# Binder design notes: a minibinder for a maleylpyruvate isomerase N-terminal domain protein

The target is the maleylpyruvate isomerase N-terminal domain-containing protein from Euzebyales, possibly one domain of the full sequence.

Target sequence: MTSADELRGRNRDLDRQLRELVATVPDERLRDAAGAGEWTLAENLAHIAEFPRYFAREITRMVAADADVEVGRTHEHPERNEAIAAAESKDRGQLSAAIDAALDEMANALGLVSDDDLRRVFTNRKYGQEPLTAYLQRYVLGHKAAHVDQLRRTLAAVAR

Starting binder, 83 residues: GVLTPEELRRRAREPVELMRPEVKRLGLTEEEVREIVEEVLEELIEEGIVNGKGKQMTPDEQVDHFAYRFRQKMLAKAREKAA

Computed backbone of the complex, before any changes:
């Protein structure tokens, strides 16, 4: 079984990759997108600055709970959509600083997780009852990896 | 990236399998599960989540969206059968 320390290690590796990738984002391309209807680089960065904070709060609540709690959100969640919409008003420095803070917040929340916590079962609105470890692997590791990949592809597409 | 309907169907196997204990607990048949899967996929095609509007979601977000819609229909079907 994957330990909490192993999950924290994998998270640190993803955070390193993400910070390196964010550092390559050119200021002059911030408002560019790969195509019509797709997120701009700024919108991608804004979401990356938002979702680790959301999930850090949920992890903290799940760890602190005495009983099963219902967790998770949909892509229609207001805070998610408001953060993405606000991207147009942000410069690269603001987005980069927000990402750094969000990644630190997630790392701190993962610091609260014990191996015993990983086996505790919670209700995910999307998947039903599942252990905390499945929730973390999906939304801390998997979701972050997917957004690293999306940012990388968007950067490649806007390069000229 | 945007998933095609076939790519989403393939990746949707995992969330459906993860929900198998709840499917059994709710008394849903394999035929009912298959029908719900196809209904959700048809709705997501119509809404443009696959082959279109899904360009604003990562592939994992599209799979998560499928999982949510599938679970909502699963719960609704179970309530219908219990009534």
């Amino acid at each position: 079984m994957t330990s909490a320390d192993e999950l924290r290690g994998r998270n640190r590796d993803l955070d390193r990759q993400l910070r390196e990738l964010v550092a390559t984002v050119p200021d002059e391309r911030l408002r560019d997108a790969a195509g019509a209807g797709e997120w701009t680089l700024a919108e991608n960065l804004a979401h990356i600055a938002e979702f680790p904070r959301y999930f850090a709060r949920e992890i903290t609540r799940m760890v602190a709970a005495d009983a099963d709690v219902e967790v998770g959100r949909t892509h229609e969640h207001p805070e998610r959509n408001e953060a993405i919409a606000a991207a147009e008003s942000k410069d690269r420095g603001q987005l980069s600083a927000a990402i750094d803070a969000a990644l630190d917040e997630m790392a701190n929340a993962l610091g609260l997780v014990s191996d015993d916590d990983l086996r505790r079962v919670f209700t995910n609105r999307k998947y039903g009852q599942e252990p905390l470890t499945a929730y973390l692997q999906r939304y801390v590791l998997g979701h972050k990896a997917a957004h690293v990949d999306q940012l990388r592809r968007t950067l490649a597409a806007v390069a000229r | 990236g945007v998933l095609t309907p076939e790519e989403l169907r393939r990746r949707a196997r995992e969330p459906v399998e993860l929900m198998r204990p709840e499917v059994k607990r709710l008394g849903l048949t394999e035929e009912e599960v298959r029908e719900i899967v196809e209904e959700v996929l048809e709705e997501l095609i119509e809404e443009g989540i696959v082959n279109g509007k899904g360009k604003q979601m990562t592939p994992d977000e599209q799979v998560d969206h499928f999982a949510y819609r599938f679970r909502q229909k699963m719960l609704a079907k179970a309530r219908e059968k219990a009534a």

The structures here are computed models, and the verdicts on binding are derived from those models; nothing has been measured.

1. Trial 1 brings in M19Q on helix 1 and R71N on helix 3 of the binder. The double mutant is predicted to bind far more weakly than the incumbent, here the starting design, which stays. In the incumbent, Met19 lies against the target's Tyr127, while the Arg71 side chain hydrogen-bonds to the backbone of the target's Arg125 and packs on Tyr127 and Gly128. The mutant complex has no reliable modelled placement, so its new contacts cannot be read. Asparagine is shorter than arginine and uncharged, so it may not replace what Arg71 does, but the two mutations are not separated.

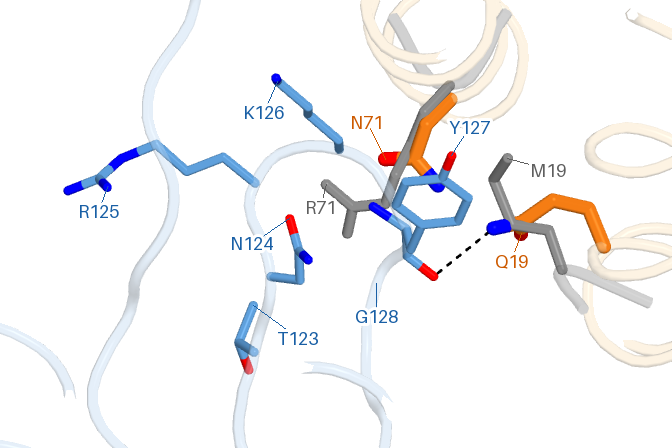
Close-up of M19Q and R71N beside target residues Thr123, Asn124, Arg125, Lys126, Tyr127 and Gly128, with old side chains gray, new ones orange and the target blue. The close-ups each come from a single predicted structure, whose polar contacts are dashed; the text goes by what most predictions agree on, which may be fewer bonds.

2. Trial 2 makes three mutations in the binder: L18K on helix 1, with E61A and V63T on helix 3. The prediction is far weaker binding, and the incumbent is unchanged. Before the mutations, Leu18 packs on the target's Tyr127, and Glu61 forms a salt bridge with Arg80, packs on His143 and hydrogen-bonds to His147. Val63 makes only slight contact with Tyr127. Afterwards the model cannot settle how the partners fit together. Alanine has no charge to offer Arg80, which may be part of the loss; L18K and V63T could contribute too.

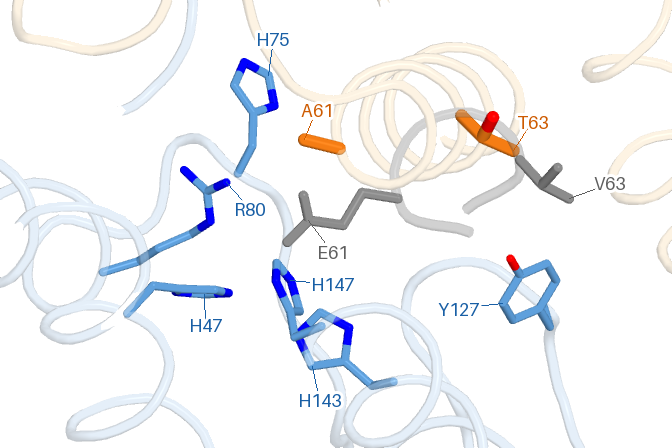
Close-up of E61A and V63T with target residues His47, His75, Arg80, Tyr127, His143 and His147.

3. Trial 3 combines M57I in the loop before helix 3 with D60N and D64L on that helix. This version, too, is predicted to bind far more weakly, so the incumbent remains. Asp64 is the busiest of the three positions: it forms a salt bridge with the target's Lys126, hydrogen-bonds to Tyr127 and Tyr139, and packs on all three. Met57 packs on His75, and Asp60 only grazes Ala146. The mutant's placement is uncertain. Leucine is neutral and nonpolar, so it probably cannot stand in for Asp64, though the trial does not isolate that mutation.

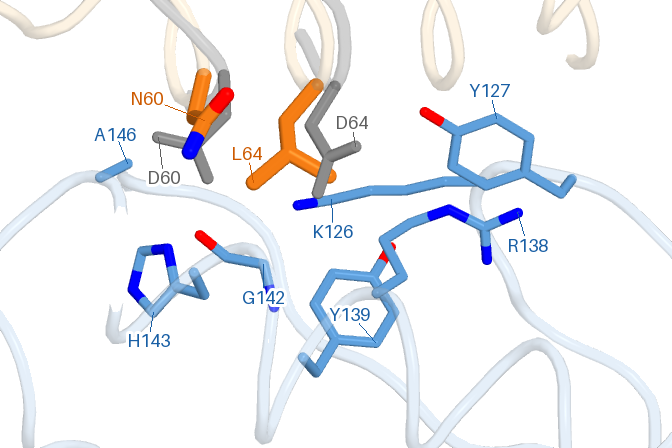
Close-up of D60N and D64L, the variant laid onto the earlier design's pose, with target residues Lys126, Tyr127, Arg138, Tyr139, Gly142, His143 and Ala146.

4. Trial 4 pairs G48F on helix 2 with E61D on helix 3. The pair is predicted to bind far more tightly than the starting design and becomes the incumbent. The contacts do not account for so large a gain. Phe48, like Gly48 before it, has no steady contact with the target. Asp61 touches His143 and His147 only lightly, where Glu61 had a salt bridge with Arg80, packing on His143 and a hydrogen bond to His147. One contact appears elsewhere: the side chain of binder Lys55 now hydrogen-bonds to the backbone of the target's Ala36. Credit belongs to the pair.

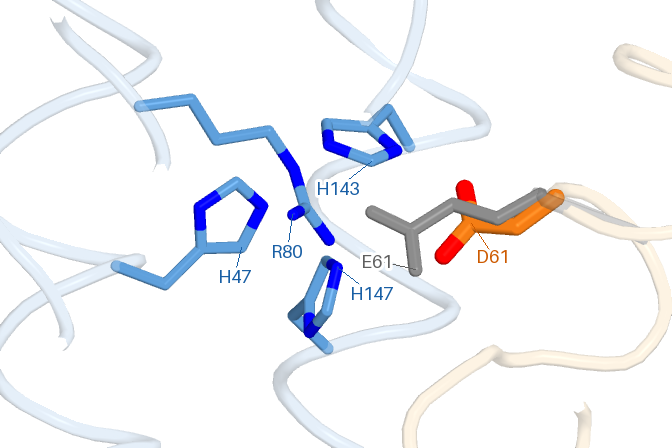
Close-up of E61D with target residues His47, Arg80, His143 and His147.

5. Trial 5 adds Q56R and M57T in the loop and H65A on helix 3. The triple mutant is predicted to bind more tightly, and it replaces the incumbent. Gln56 packs on the target's Trp39 and hydrogen-bonds through its side chain to the backbone of Gly37. Arg56 keeps the Trp39 packing, gains a salt bridge with Glu43, and hydrogen-bonds to Arg80 through its own backbone. Thr57 still packs on His75, as Met57 did, while Ala65 gives up most of His65's contact there. Phe48 now packs on His75. The new positive charge facing Glu43 is a likely contributor, but the three mutations share the result.

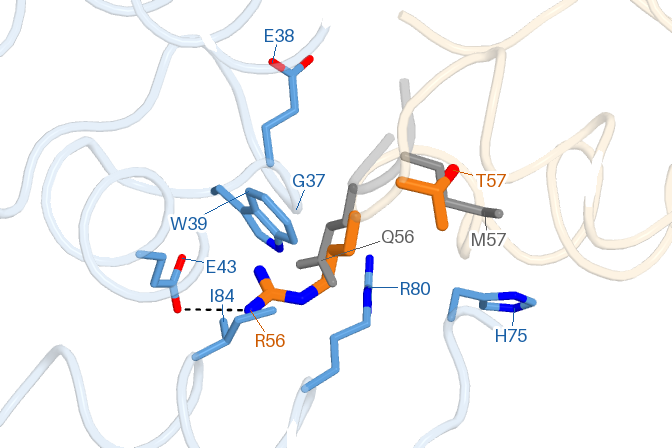
Close-up of Q56R and M57T with target residues Gly37, Glu38, Trp39, Glu43, His75, Arg80 and Ile84.

6. Trial 6 tests R25E on helix 1 together with R56Q and A65H, the last two restoring the starting residues. Binding is predicted to be far weaker, and the incumbent from trial 5 stays. Gln56 recovers its side-chain hydrogen bond to the backbone of the target's Gly37 and keeps Trp39, but the salt bridge with Glu43 disappears. His65 regains packing and a hydrogen bond at His75, while Phe48 and Thr57 lose their packing on that same residue. Position 25 has no steady target contact either way. Neutral glutamine cannot pair with Glu43, which may explain part of the drop.

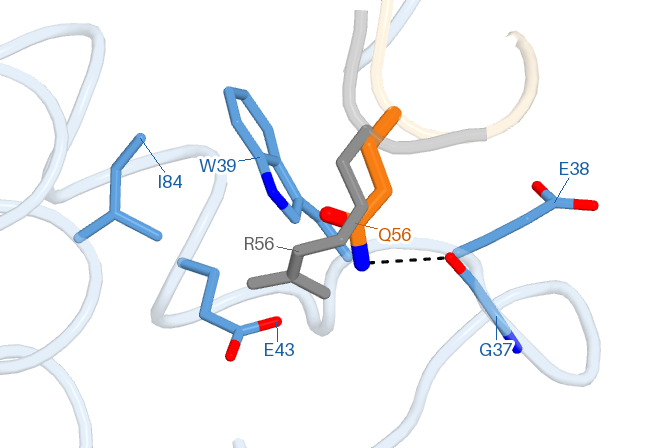
Close-up of R56Q with target residues Gly37, Glu38, Trp39, Glu43 and Ile84.

7. Trial 7 introduces P15I on helix 1 and two loop mutations, K55G and R56K. The combination is predicted to bind far more weakly, leaving the incumbent in place. Ile15 packs on the target's Tyr127 just as Pro15 does. Lys56 keeps the salt bridge with Glu43 and the backbone hydrogen bond to Arg80, but no longer packs on Trp39. At position 55, the hydrogen bond to the backbone of Ala36 is gone and only light contact with Gly37, Glu38 and Trp39 remains. Glycine has no side chain with which to replace lysine's contacts, a plausible but unisolated cause.

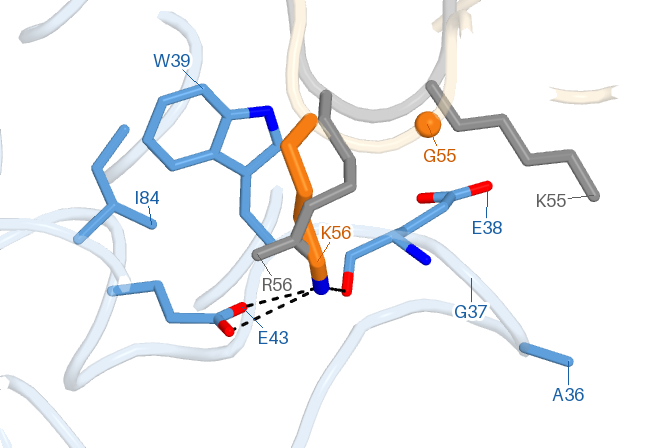
Close-up of K55G and R56K with target residues Ala36, Gly37, Glu38, Trp39, Glu43 and Ile84.

8. Trial 8 changes F48Y on helix 2 and both A67P and R71H on helix 3. Again the prediction is far weaker binding, and the incumbent holds. Beforehand, Phe48 packs on the target's His75, Ala67 on Lys126 and Tyr127, and Arg71 on Tyr127 and Gly128, with a side-chain hydrogen bond to the backbone of Arg125. No trustworthy arrangement of the mutant complex emerges, so the fate of these contacts is unknown. Proline is bulkier than alanine and may not fit where Ala67 sits, but any of the three mutations could matter.

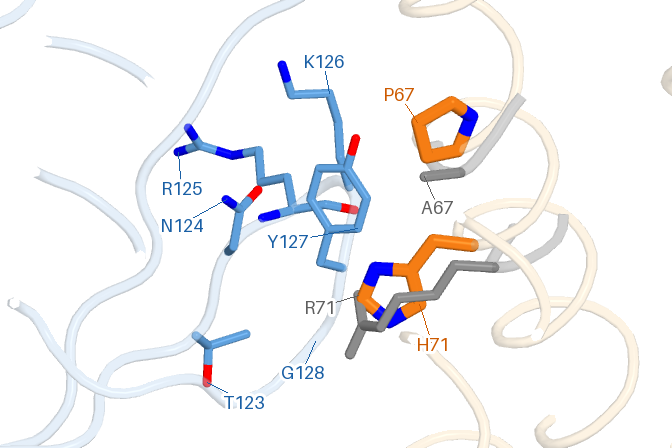
Close-up of A67P and R71H with target residues Thr123, Asn124, Arg125, Lys126, Tyr127 and Gly128.

9. Trial 9 joins M19W on helix 1 to R56V in the loop. The pair is predicted to bind far more weakly, and the incumbent is kept. Trp19 actually gains contacts: it packs on the target's Lys126, Tyr127 and Gly128 and hydrogen-bonds to the backbone of Lys126. Nearby, Arg71 loses its packing on Gly128 and picks up a salt bridge with the target's Glu70. Val56 retains Trp39 and the backbone hydrogen bond to Arg80, but not the salt bridge with Glu43. Valine's lack of charge is one possible reason for the drop; the extra contacts of tryptophan do not prevent it.

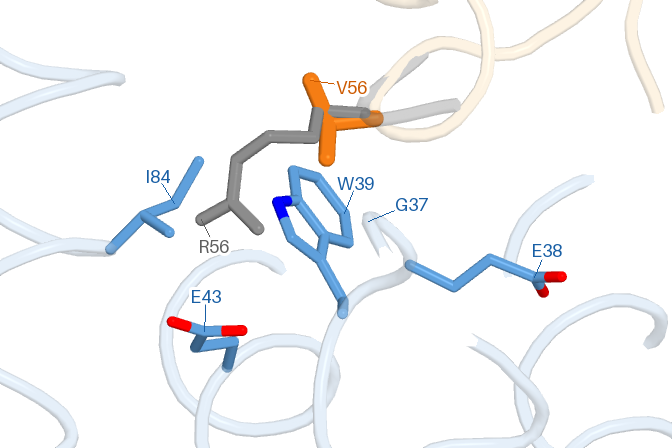
Close-up of R56V with target residues Gly37, Glu38, Trp39, Glu43 and Ile84.

10. Trial 10 places D64P, R69H and R71W along helix 3. This mutant is predicted to bind far more weakly than the incumbent, which stands. Three sets of contacts are at stake: Asp64 with the target's Lys126, Tyr127 and Tyr139; Arg69 in a salt bridge with Glu76; and Arg71 with Arg125, Tyr127 and Gly128. The mutant model does not fix a believable position for the binder. Proline generally fits poorly within a helix, so D64P may disturb more than its own contacts, although the other two mutations also alter charged positions.

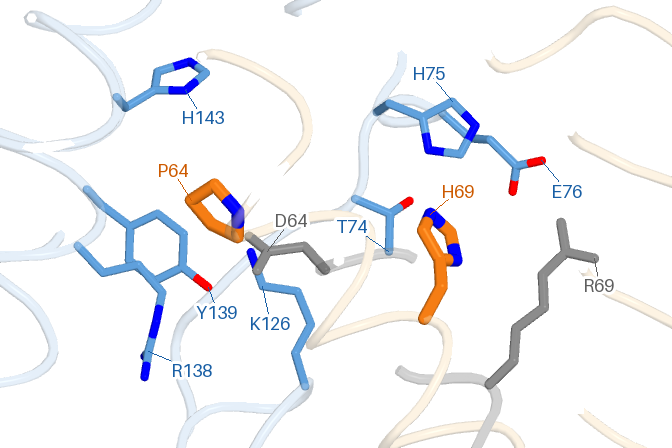
Close-up of D64P and R69H, the variant laid onto the earlier design's pose, with target residues Thr74, His75, Glu76, Lys126, Arg138, Tyr139 and His143.

11. Trial 11 applies G1V at the binder's first residue and Q72E on helix 3. The outcome is far weaker predicted binding, with no change of incumbent. Both positions are marginal in the incumbent: Gly1 has slight contact with the target's Arg153, and Gln72 with Arg125. The mutant's pose is unreliable, and such small contacts do not explain so large a drop. A negative charge near Arg125 might even have seemed favorable. The result stays unexplained.

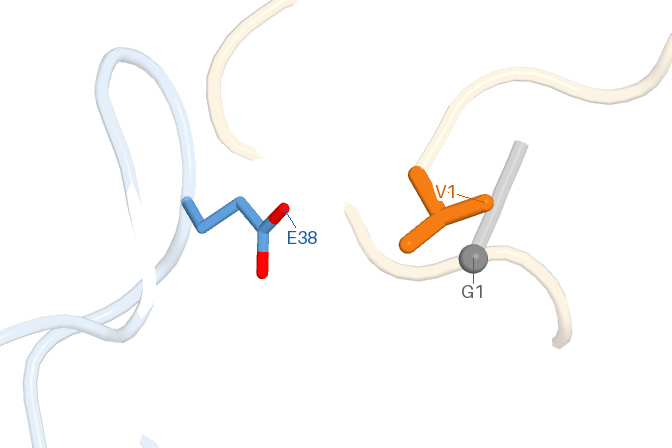
Close-up of G1V with target residue Glu38.

12. Trial 12 couples R56N in the loop with A67V on helix 3. Here too the binder is predicted to bind far more weakly, and the incumbent is retained. Arg56 has its salt bridge with the target's Glu43, its packing on Trp39 and its backbone hydrogen bond to Arg80; Ala67 packs on Lys126 and Tyr127. The modelled mutant offers no dependable contacts to compare. Asparagine is short and uncharged, so it probably cannot reproduce the pairing with Glu43, but the effect of A67V cannot be set aside.

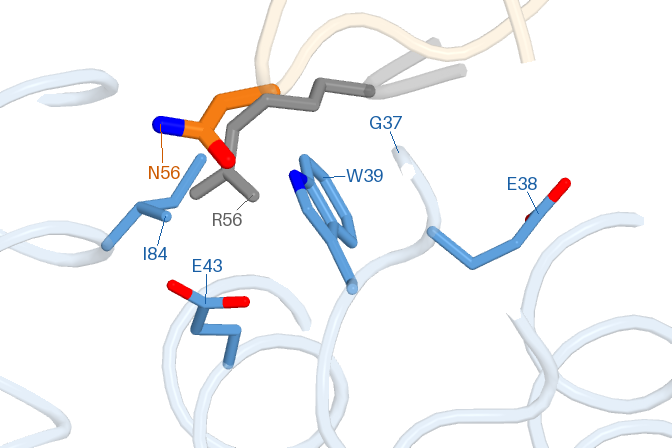
Close-up of R56N with target residues Gly37, Glu38, Trp39, Glu43 and Ile84.

13. Trial 13 consists of R56K in the loop with D60E and Y68W on helix 3. The triple mutant is predicted to bind far more weakly; the incumbent remains the trial 5 design. At the mutated positions little seems to be lost. Lys56 keeps Trp39, the salt bridge with Glu43 and the backbone hydrogen bond to Arg80, and Trp68 packs on the target's Thr74, Arg125 and Lys126 as Tyr68 does. The losses lie beside them: Lys55 drops its hydrogen bond to the backbone of Ala36 and its packing on Glu38, and Thr58 drops His147. Why these mutations would cause that is not clear from the contacts.

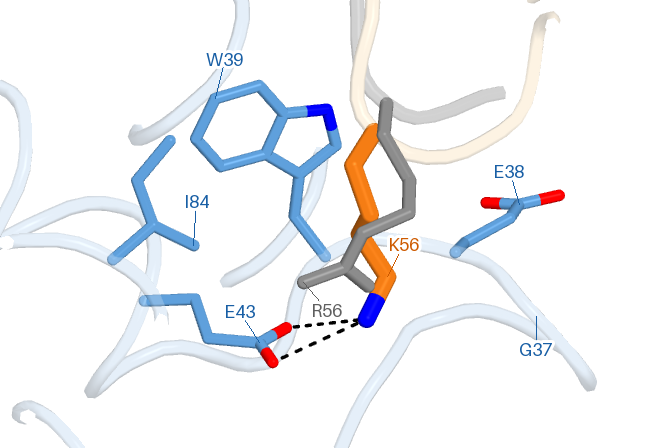
Close-up of R56K with target residues Gly37, Glu38, Trp39, Glu43 and Ile84.

14. Trial 14 sets E22Q on helix 1 alongside D64E and A67L on helix 3. Binding is predicted to be far weaker, and the incumbent does not change. Glu22 has only faint contact with the target's Gly128, whereas Asp64 engages Lys126, Tyr127 and Tyr139, and Ala67 packs on Lys126 and Tyr127. The mutant complex is not modelled with any certainty. Glutamate keeps the negative charge of aspartate but is longer, so charge alone may not be enough at position 64. The larger leucine at position 67 is an equally open suspect.

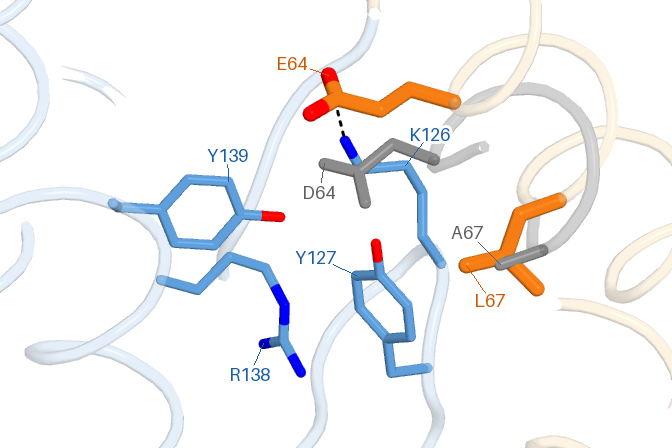
Close-up of D64E and A67L with target residues Lys126, Tyr127, Arg138 and Tyr139.

15. Trial 15 puts D64Y and R71S on helix 3. The double mutant is predicted to bind far more weakly, so the incumbent is carried forward again. Both original residues are charged and well engaged: Asp64 pairs with the target's Lys126 and hydrogen-bonds to Tyr127 and Tyr139, and the Arg71 side chain reaches the backbone of Arg125. How the mutant would sit is unresolved. Tyrosine is neutral and much larger than aspartate, so the pairing with Lys126 is probably lost, while serine removes another charge at the same time.

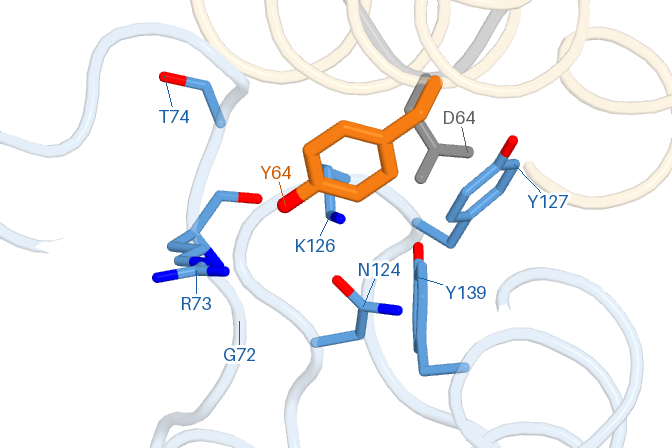
Close-up of D64Y, the variant laid onto the earlier design's pose, with target residues Gly72, Arg73, Thr74, Asn124, Lys126, Tyr127 and Tyr139.

16. Trial 16 reverses two earlier changes, with F48G on helix 2 and T57M in the loop. The reversal is predicted to bind far more weakly, and the incumbent keeps its place. Met57 packs on the target's His75 as Thr57 does, but Gly48 has no steady target contact where Phe48 packs on that histidine. Lys55 also loses its hydrogen bond to the backbone of Ala36 and its packing on Gly37, while the backbone of Arg56 gains a hydrogen bond to Trp39. Losing the aromatic ring of Phe48 is a reasonable partial explanation, though the mutations are tested only together.

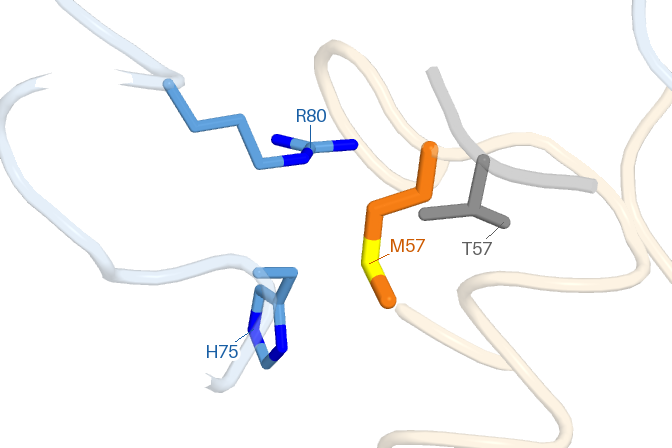
Close-up of T57M with target residues His75 and Arg80.

17. Trial 17 brings together M19L on helix 1, V37A on helix 2 and D61E on helix 3. The result is predicted to bind more tightly, and this design becomes the incumbent. Leu19 packs on the target's Tyr127 as Met19 did, and position 37 has no steady target contact before or after. Glu61 keeps the salt bridge that Asp61 makes with Arg80 and adds packing on His75 and His143. Its neighbor Asp60 gains packing and a hydrogen bond at His143. Glutamate's greater length may help it reach these residues, but the gain belongs to all three mutations.

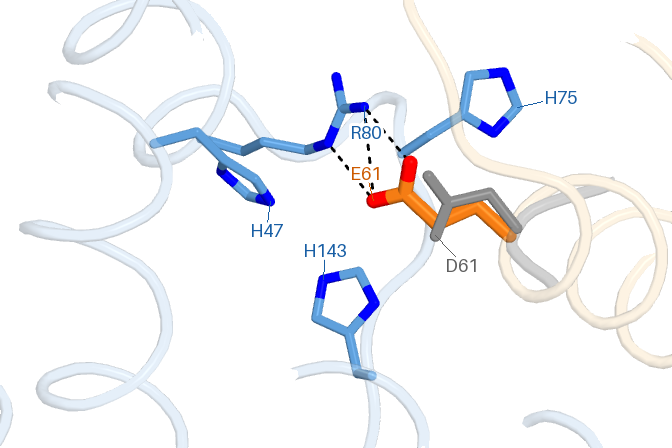
Close-up of D61E with target residues His47, His75, Arg80 and His143.

18. Trial 18 tries R56E in the loop and A65Y on helix 3. The pair is predicted to bind more weakly, and the trial 17 design remains the incumbent. Glu56 retains only the backbone hydrogen bond to the target's Arg80; the salt bridge with Glu43 and the packing on Trp39 are gone. Tyr65 gains packing on Thr74, His75 and Glu76 and a hydrogen bond to Glu76, yet Arg69 loses its salt bridge with Glu76 and Asp60 its packing on His143. Placing a negative charge near Glu43 is probably unfavorable, and the new tyrosine contacts do not make up the difference.

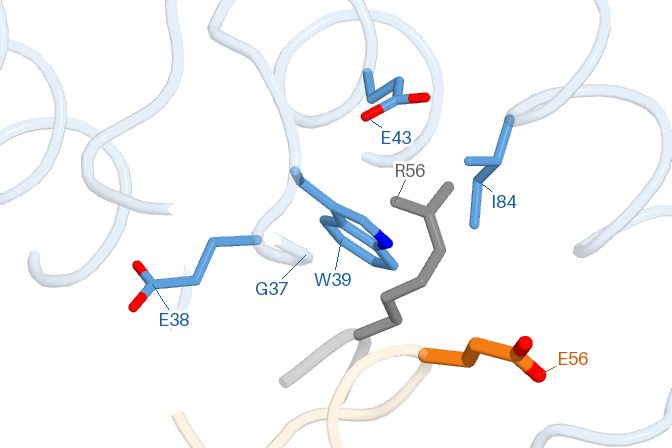
Close-up of R56E with target residues Gly37, Glu38, Trp39, Glu43 and Ile84.

The best design overall is the one from trial 17. Relative to the start it carries M19L, V37A, G48F, Q56R, M57T and H65A, with position 61 back to glutamate. It is predicted to bind far more tightly than the starting design, and its modelled interface is confident.

Final binder sequence: GVLTPEELRRRAREPVELLRPEVKRLGLTEEEVREIAEEVLEELIEEFIVNGKGKRTTPDEQVDAFAYRFRQKMLAKAREKAA

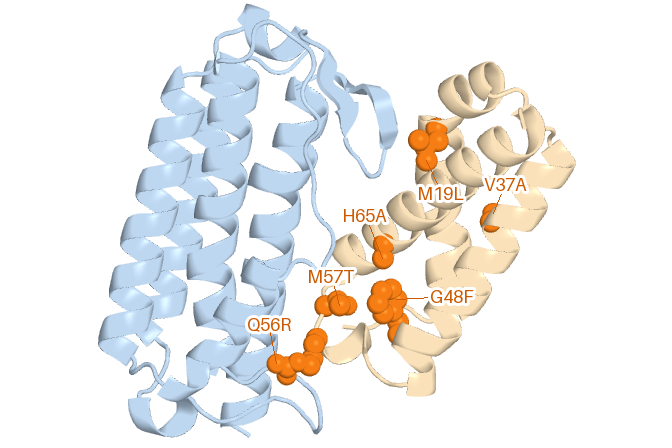
The whole final complex, with the target pale blue, the binder pale orange and the side chains that differ from the start as orange spheres.

What this target wants from a binder, as far as the predictions go, is a set of well-matched charges around a few aromatic and histidine contacts. Every trial changed at least two residues, so these lessons describe tendencies, not isolated effects.

In the loop, the predictions favor arginine at position 56, facing the target's Glu43 and Trp39. Groups containing glutamine, valine, asparagine or glutamate there all lose, and so do both groups with lysine, even though lysine keeps the salt bridge. Lysine at position 55, reaching the backbone of Ala36, also looks worth keeping. Near His75, phenylalanine at 48 and threonine at 57 belong to the favored design.

On helix 3, an acid at position 61 suits Arg80; aspartate and glutamate both appear in improved designs, while alanine appears in a losing one. Aspartate at 64 meets Lys126, Tyr127 and Tyr139, and every group that replaces it is predicted to do far worse, including the one with glutamate. The same holds for arginine at 71 and for small alanine at 67. Alanine at 65 is favored over histidine or tyrosine, although both of those make more contact.

On helix 1, a nonpolar side chain of moderate size at position 19 suits Tyr127: methionine and leucine appear in favored designs, glutamine and tryptophan in losing ones.

The predictions therefore advise against removing or reversing charge opposite Glu43, Arg80 or Lys126, against bulk at position 67, and against judging a mutation by the number of contacts it gains.